Biochemist: Our starting design is a nanobody against an SCP2 domain-containing protein from Pseudonocardiaceae.

The target is: MPDEPELGAFDAFARSIDIGKLDPGQFVRLIETMDMLGKAGTGVELSALRTSTFIRIIEQASVTQLDALMAHAVLRPVVLAELFERMGRHVKPGAPDLVLHWRFTGGCEAGGYDRYQTVIENGQCSSGIVQDRDPRATVTIVPTDFLKVATGNASAPLLFLRGRVKVKGDIPCVANFPNHFDLSSP

The nanobody is: DVQLVESGGGLVQPGGSLRLSCAASGRSLSFLLAGWFRQAPGKEREFIGAINGVSGKKYYALSEKGRFTISRDNSKNTLYLQMNSLRPEDTAVYYCAAVDLFPGRKGLQLYWGQGTLVTVSS

Structure prediction before any mutation:
Amino acid sequence: MPDEPELGAFDAFARSIDIGKLDPGQFVRLIETMDMLGKAGTGVELSALRTSTFIRIIEQASVTQLDALMAHAVLRPVVLAELFERMGRHVKPGAPDLVLHWRFTGGCEAGGYDRYQTVIENGQCSSGIVQDRDPRATVTIVPTDFLKVATGNASAPLLFLRGRVKVKGDIPCVANFPNHFDLSSP
Amino acid sequence: DVQLVESGGGLVQPGGSLRLSCAASGRSLSFLLAGWFRQAPGKEREFIGAINGVSGKKYYALSEKGRFTISRDNSKNTLYLQMNSLRPEDTAVYYCAAVDLFPGRKGLQLYWGQGTLVTVSS
């Protein structure tokens, strides 16, 4: 049972960090260290955090810190995958069937986007980099804005009003998408 | 089918105040996310702030530095921008804009007013 207390201690330590006092470089190094230690098999990694702890880190991070993180070619997909994984675990009962395609700006793929697909089907939600389903909408968004919207720290209609989100297809579907998830918890 | 008409612009001296109005029609402000933008000569359109008609939550750009306040009067279906301590750099065309939070089959659409000119000069 030593691994179980160590993971709880890691989560408690992560929650104790004052994210707002880190400069952007320190913030990126913190996340990078977690990724490196996880790849080394220590169990210290983003996926070991409680969802509330993961969301708290994103909620507390400044735009400048998140932009620096999303500029990191290795960490960017790790962080996005973690957010999507937790979204899948927190989809609300009664969420409608839908398929969305995401285009995150500043990516290395064709057109300068990272591309993801989210599928909600029969009350289950999964996301990944394979876009094999026809989407109800395609959303182009800066990854920092996506992280903020997904964690309840930005309004999707406000981003649309400000021209920061581009939607091709079923706009009401996109506008209501965050309401299908309950990631908020203390 | 939302229409927005701004008024209240004009010439004001530095340090002065102005209150802009945006009369909405075709939809109650209670169903809109509505706010203000400005565009100074040679600059891109800049977000000032908005209010969510359902929740009443207000959003402000950091650049306004507490001098501008957004409010509304639902009985008059009018959005306001109170501008205090005006500076020459506040000279711009001010626009009201809105998004319908319950658009139905139309989808989210962005509605703009025609703008009202504010000039801050001695």
């Amino acid at each position: 049972m030593p691994d179980e207390p160590e993971l709880g201690a890691f989560d408690a330590f992560a929650r104790s960090i004052d994210i707002g006092k880190l400069d952007p470089g320190q913030f990126v190094r913190l996340i990078e260290t977690m990724d490196m230690l996880g790849k080394a098999g220590t169990g210290v990694e983003l996926s070991a955090l409680r969802t509330s702890t993961f969301i708290r880190i994103i909620e507390q991070a400044s735009v400048t810190q998140l932009d620096a993180l999303m500029a990191h070619a290795v960490l960017r997909p790790v962080v996005l995958a973690e957010l999507f994984e937790r979204m899948g675990r927190h989809v609300k009962p009664g969420a409608p069937d839908l398929v969305l395609h995401w285009r995150f700006t500043g990516g290395c793929e064709a057109g300068g986007y990272d591309r993801y697909q989210t599928v909600i089907e029969n009350g289950q939600c999964s996301s990944g980099i394979v876009q094999d389903r026809d989407p109800r909408a395609t959303v182009t968004i800066v990854p920092t804005d996506f992280l903020k919207v997904a964690t309840g720290n930005a309004s999707a209609p406000l981003l649309f009003l400000r021209g920061r989100v581009k939607v091709k297809g079923d706009i009401p579907c996109v506008a209501n998408f965050p309401n299908h998830f309950d990631l908020s918890s203390p | 089918d939302v229409q927005l008409v701004e008024s209240g612009g004009g010439l004001v001296q530095p340090g002065g105040s102005l209150r802009l109005s945006c009369a909405a029609s075709g939809r109650s402000l209670s169903f809109l996310l509505a706010g203000w933008f400005r565009q100074a000569p040679g600059k891109e359109r800049e977000f000032i702030g908005a209010i969510n008609g359902v929740s009443g939550k207000k959003y402000y750009a950091l650049s306004e530095k507490g001098r501008f306040t957004i409010s509304r009067d639902n009985s008059k279906n009018t959005l306001y921008l109170q501008m205090n301590s005006l500076r020459p750099e506040d000279t711009a065309v001010y626009y009201c804009a809105a998004v319908d939070l319950f658009p139905g089959r139309k989808g989210l659409q962005l509605y703009w007013g025609q703008g009202t000119l504010v000039t801050v000069s001695s």

How does it sit on the target?

Structural biologist: It has no reliably predicted position. Every structure and binding outcome we discuss is computed rather than measured. Residues are numbered sequentially along each chain, not by an antibody scheme.

Biochemist: Then binder L108, in CDR3, has no dependable contacts. In which direction does L108W push binding?

Structural biologist: Upward, by prediction. The nanobody now settles, with W108 against target A156, P157, F160, I171 and A175. The broad indole ring probably suits this nonpolar, helical patch. This mutant becomes the parent for the next mutation.

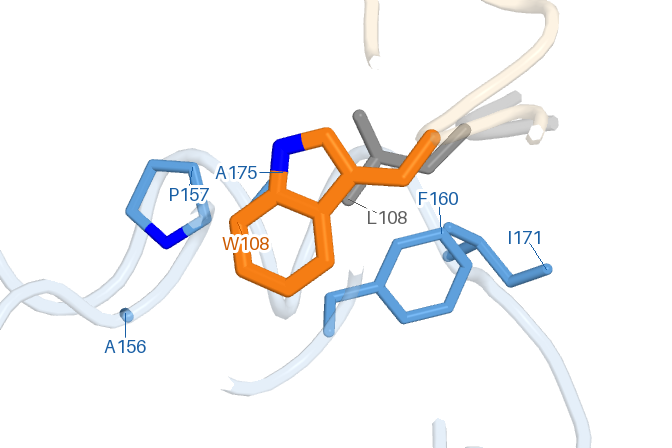
L108W, with the old side chain gray, the new one orange, and target A156, P157, F160, I171 and A175 blue. Each close-up shows one of several predicted models, with close polar atoms joined by dashes; the description keeps to bonds found in a majority of the models.

Biochemist: Binder L110, also in CDR3, rests on target L161. Does L110W make a better or a worse binder?

Structural biologist: A far worse one, in the prediction. The mutant has no dependable placement, perhaps because a rigid, bulky ring cannot fit beside target L161. We keep the parent.

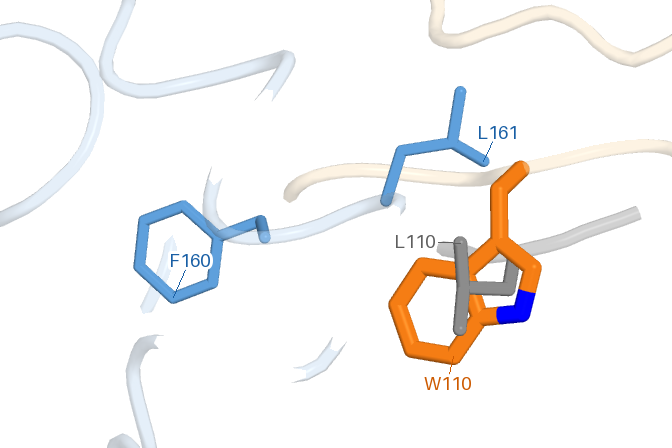
L110W beside target F160 and L161.

Biochemist: G107 in CDR3 only grazes target I171 and P172. What is your verdict on G107R?

Structural biologist: Unfavourable; predicted binding goes down. The nanobody's position again becomes uncertain. The loop may need glycine's flexibility or small size, so G107 stays.

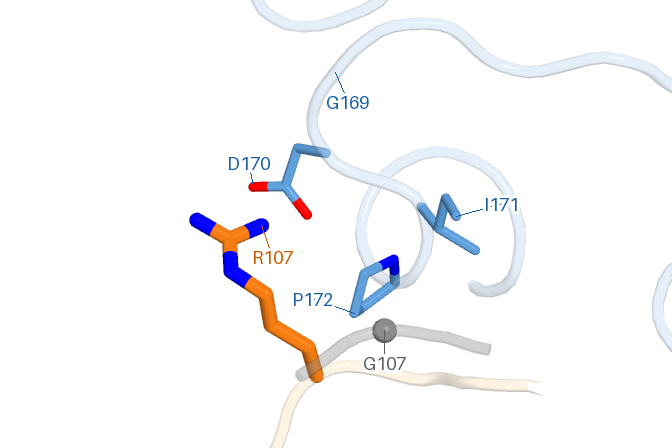
G107R near target G169, D170, I171 and P172.

Biochemist: Back to binder L110, on target L161. After L110K, does the nanobody bind more or less avidly?

Structural biologist: More avidly, the modelling suggests. K110 lies against target F160 and L161 and hydrogen-bonds to the F160 backbone. Binder A97 gains contact with target L161, while binder L33 leaves target P157 and L161. Lysine's slender chain probably preserves the packing while adding an amine that reaches the backbone. This mutant is the new parent.

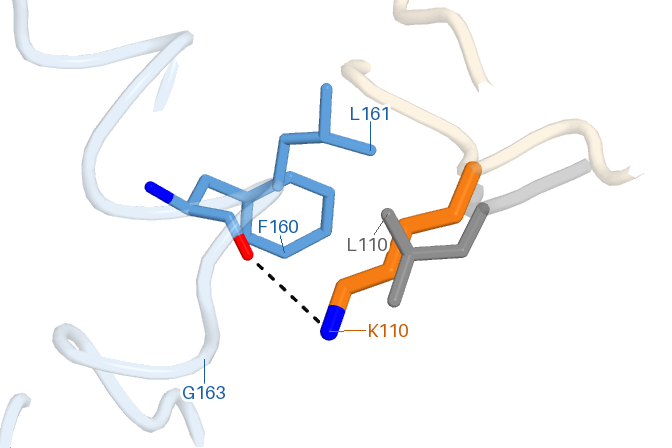
L110K with target F160, L161 and G163.

Biochemist: L33, in CDR1, now sits against target L158. Before I order L33Y, does it hurt binding?

Structural biologist: No, it is predicted to be essentially neutral. Y33 still meets target L158. Binder Y59 gains a hydrogen bond to target R162 but leaves target S155, and binder A97 loses target L161. These changes may cancel, and we keep L33.

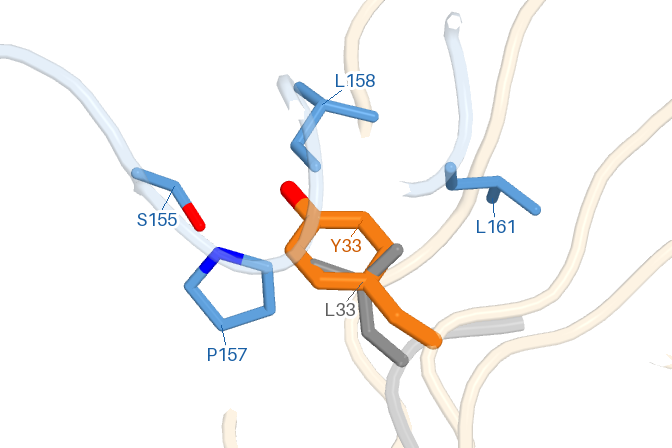
L33Y with target S155, P157, L158 and L161.

Biochemist: The parent's W108 covers target A156, P157, F160 and A175. Predict which way W108Y shifts affinity.

Structural biologist: Downward; affinity is expected to drop. Tyrosine retains target P157, F160 and A175 but misses A156, so its smaller ring probably covers the patch less fully. W108 stays.

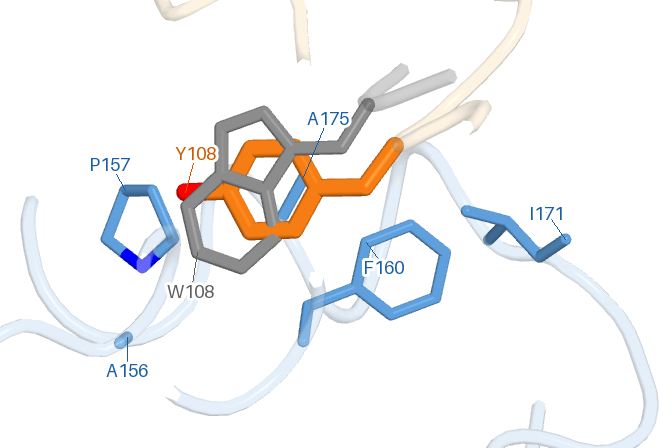
W108Y with target A156, P157, F160, I171 and A175.

Biochemist: K106 in CDR3 just brushes target P172. Where does K106V push binding?

Structural biologist: Nowhere; computed binding stays put. Valine brushes the same proline, suggesting that this peripheral side chain contributes little. The parent stands.

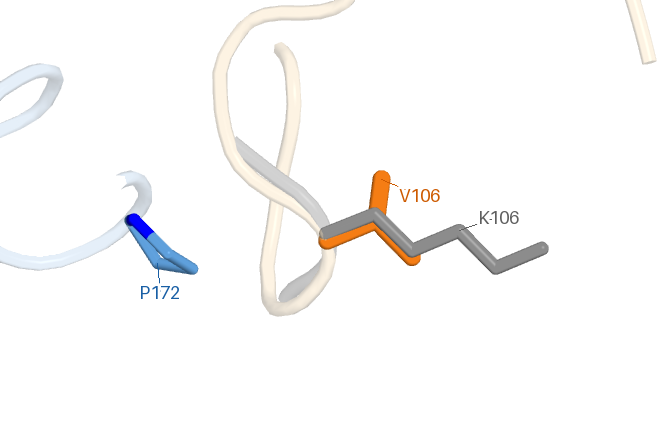
K106V near target P172.

Biochemist: Take binder W108 again, on target A156, P157, F160 and A175. With K110 present, is the reversion W108L better or worse?

Structural biologist: Worse, as modelled. Leucine reaches only target F160 and A175, and binder A97 loses target L161. Leucine is hydrophobic but seems too small to span the patch, so we retain tryptophan.

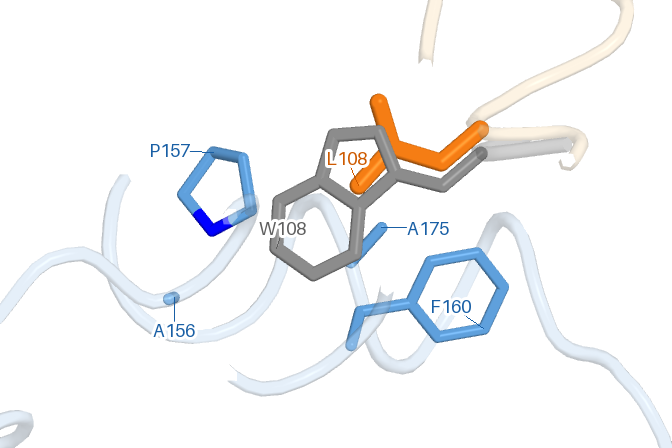
W108L with target A156, P157, F160 and A175.

Biochemist: A97, at the base of CDR3, touches target L161. How would you judge A97M?

Structural biologist: Unfavourably; predicted binding falls. Methionine still touches target L161, and binder L33 regains target P157, so the contacts don't explain the decline. The extra bulk may be awkward here. We keep A97.

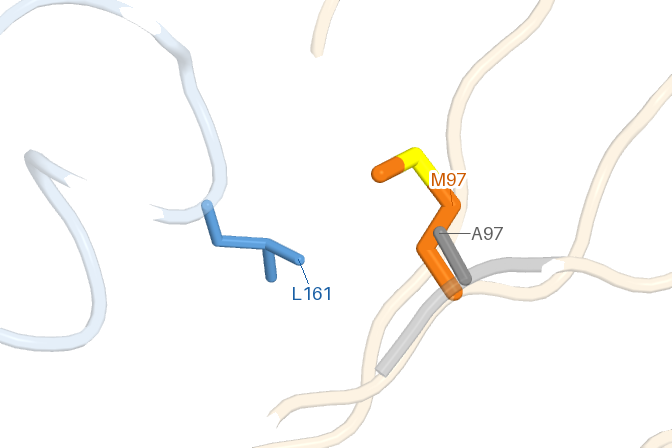
A97M beside target L161.

Biochemist: W108D puts a charge where the binder meets target A156, P157, F160 and A175. Does that mutant bind more or less avidly?

Structural biologist: Apparently neither; modelled binding looks about the same. D108 makes no lasting contact, and binder A97 loses target L161. However, binder P103 picks up target P172, and binder Q109 picks up target I171. A shifted pose may compensate, so tryptophan's advantage seems specific to the parent's arrangement. The mutation is not carried forward.

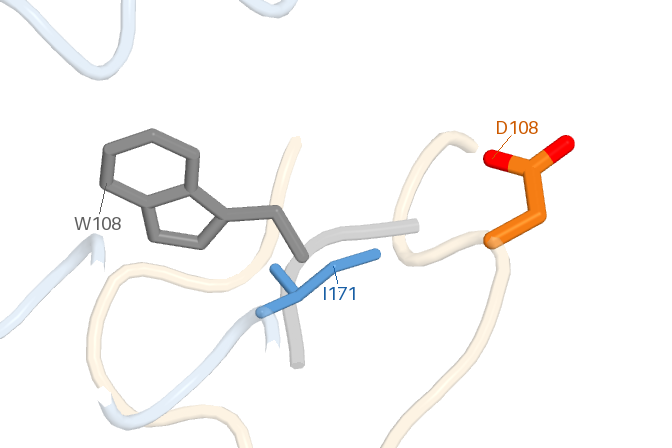
W108D near target I171, with the old binder laid onto the new pose.

Biochemist: F102, in CDR3, has no consistent contact with the target. Before F102D goes on the order sheet, does it hurt?

Structural biologist: No, it is predicted to help greatly. D102 has no consistent contact either, but binder V99 gains target P157, and binder W108 adds target I171 and V174. The effect looks indirect: aspartate may favour a loop shape that seats those residues better. This mutant becomes the parent.

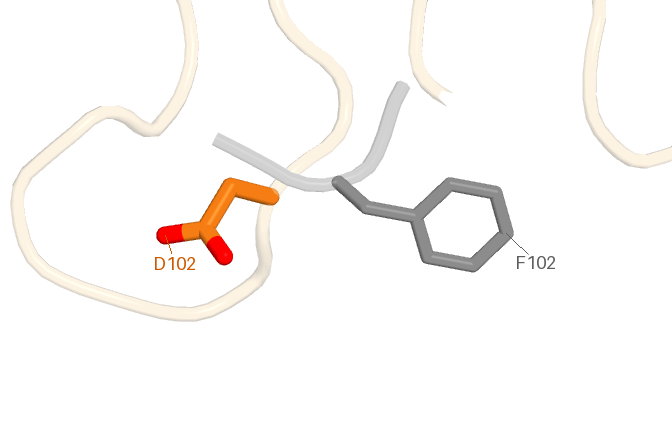
F102D, with no target residue close enough to be drawn.

Biochemist: Binder W108 now spans target A156, P157, F160, I171, V174 and A175. Which way should W108Y shift affinity here?

Structural biologist: Downward; predicted affinity drops. Tyrosine loses target A156, I171 and V174. Binder L33 gains target P157 and binder P103 gains target N176, but these apparently cannot replace the larger ring's coverage. W108 remains.

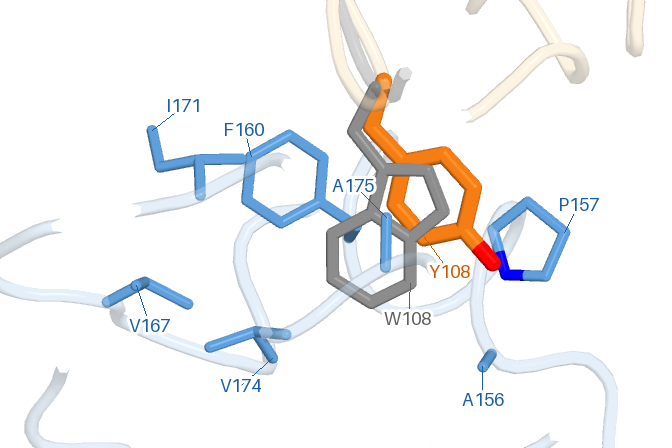
W108Y with target A156, P157, F160, V167, I171, V174 and A175.

Biochemist: A98 in CDR3 scarcely reaches target L161. In which direction does A98L move binding?

Structural biologist: Down, according to the prediction. Leucine makes the same marginal contact, and binder K110 loses its hydrogen bond to the target F160 backbone. The larger side chain may nudge the loop out of place, so alanine stays.

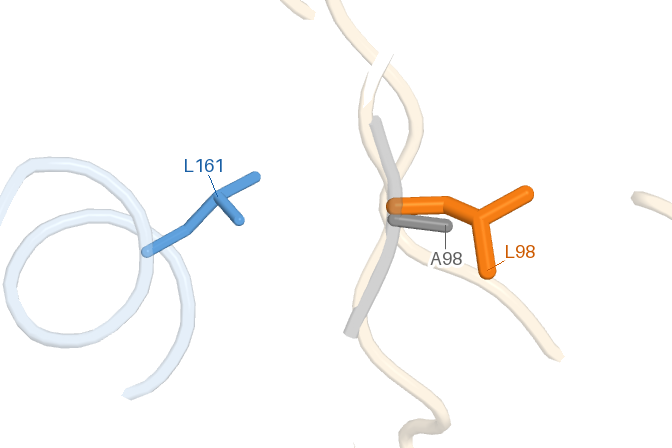
A98L near target L161.

Biochemist: P103 in CDR3 lightly touches target N176. Does P103T give a better or a worse binder?

Structural biologist: Neither; it is predicted to stay comparable. Threonine skims target N176 and N179, and proline's rigidity seems dispensable here. The parent is unchanged.

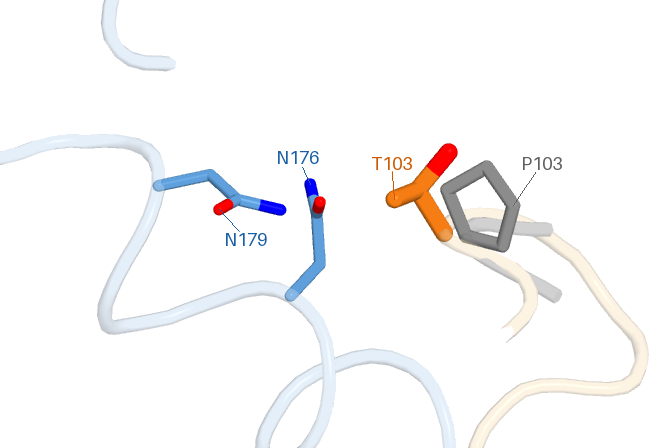
P103T near target N176 and N179.

Biochemist: N52, in CDR2, has no regular partner on the target. What verdict does N52D get?

Structural biologist: Neutral; computed binding is flat. Aspartate finds no partner either, which probably explains why the added charge matters little. We keep N52.

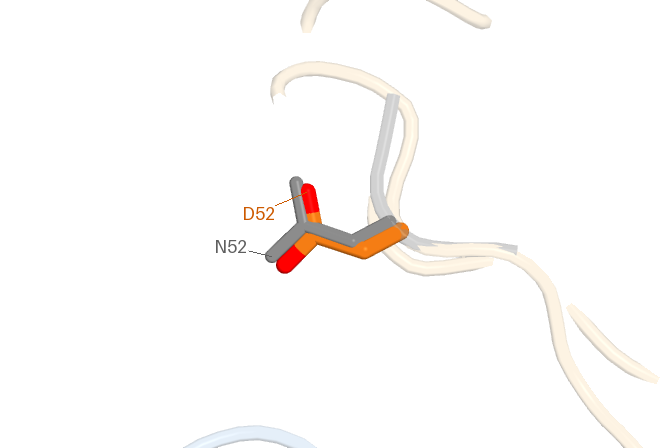
N52D, with no target residue near enough to appear.

Biochemist: Which design comes out best overall?

Structural biologist: The one carrying L108W, L110K and F102D. It is predicted to bind far better than the starting design, with a confidently modelled interface.

Its sequence is: DVQLVESGGGLVQPGGSLRLSCAASGRSLSFLLAGWFRQAPGKEREFIGAINGVSGKKYYALSEKGRFTISRDNSKNTLYLQMNSLRPEDTAVYYCAAVDLDPGRKGWQKYWGQGTLVTVSS

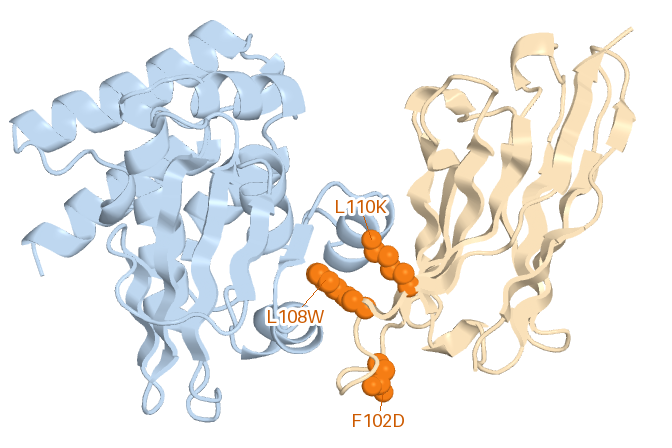
The whole final complex, with the target pale blue, the binder pale orange, and the side chains changed by F102D, L108W and L110K as orange spheres.

Biochemist: So what does this target want from a binder?

Structural biologist: The predictions favour nonpolar coverage of its helical surface, chiefly by CDR3. A broad ring at binder position 108 spans target A156, P157, F160, I171, V174 and A175. A slender hydrogen-bond donor, binder K110, lies along target F160 and L161 and reaches the F160 backbone. Nearby, binder A97 and V99 meet target L161, while binder V99 and L101 meet target P157.

Outside CDR3, binder L33, F47 and Y59 gather around target L158, and framework F37 rests on target L161 and R162. Of those, only position 33 has a mutant for comparison, and it accepts leucine or tyrosine.

The predictions also favour aspartate over phenylalanine at binder position 102, despite its lack of steady contact, and small residues at 97, 98 and 107. The mutations at binder positions 52, 103 and 106 make little difference. The changes predicted to weaken binding are added bulk at those small positions, tryptophan at 110, and tyrosine or leucine at 108. Aspartate at 108 is tolerated, apparently through a different set of contacts, but brings no predicted gain.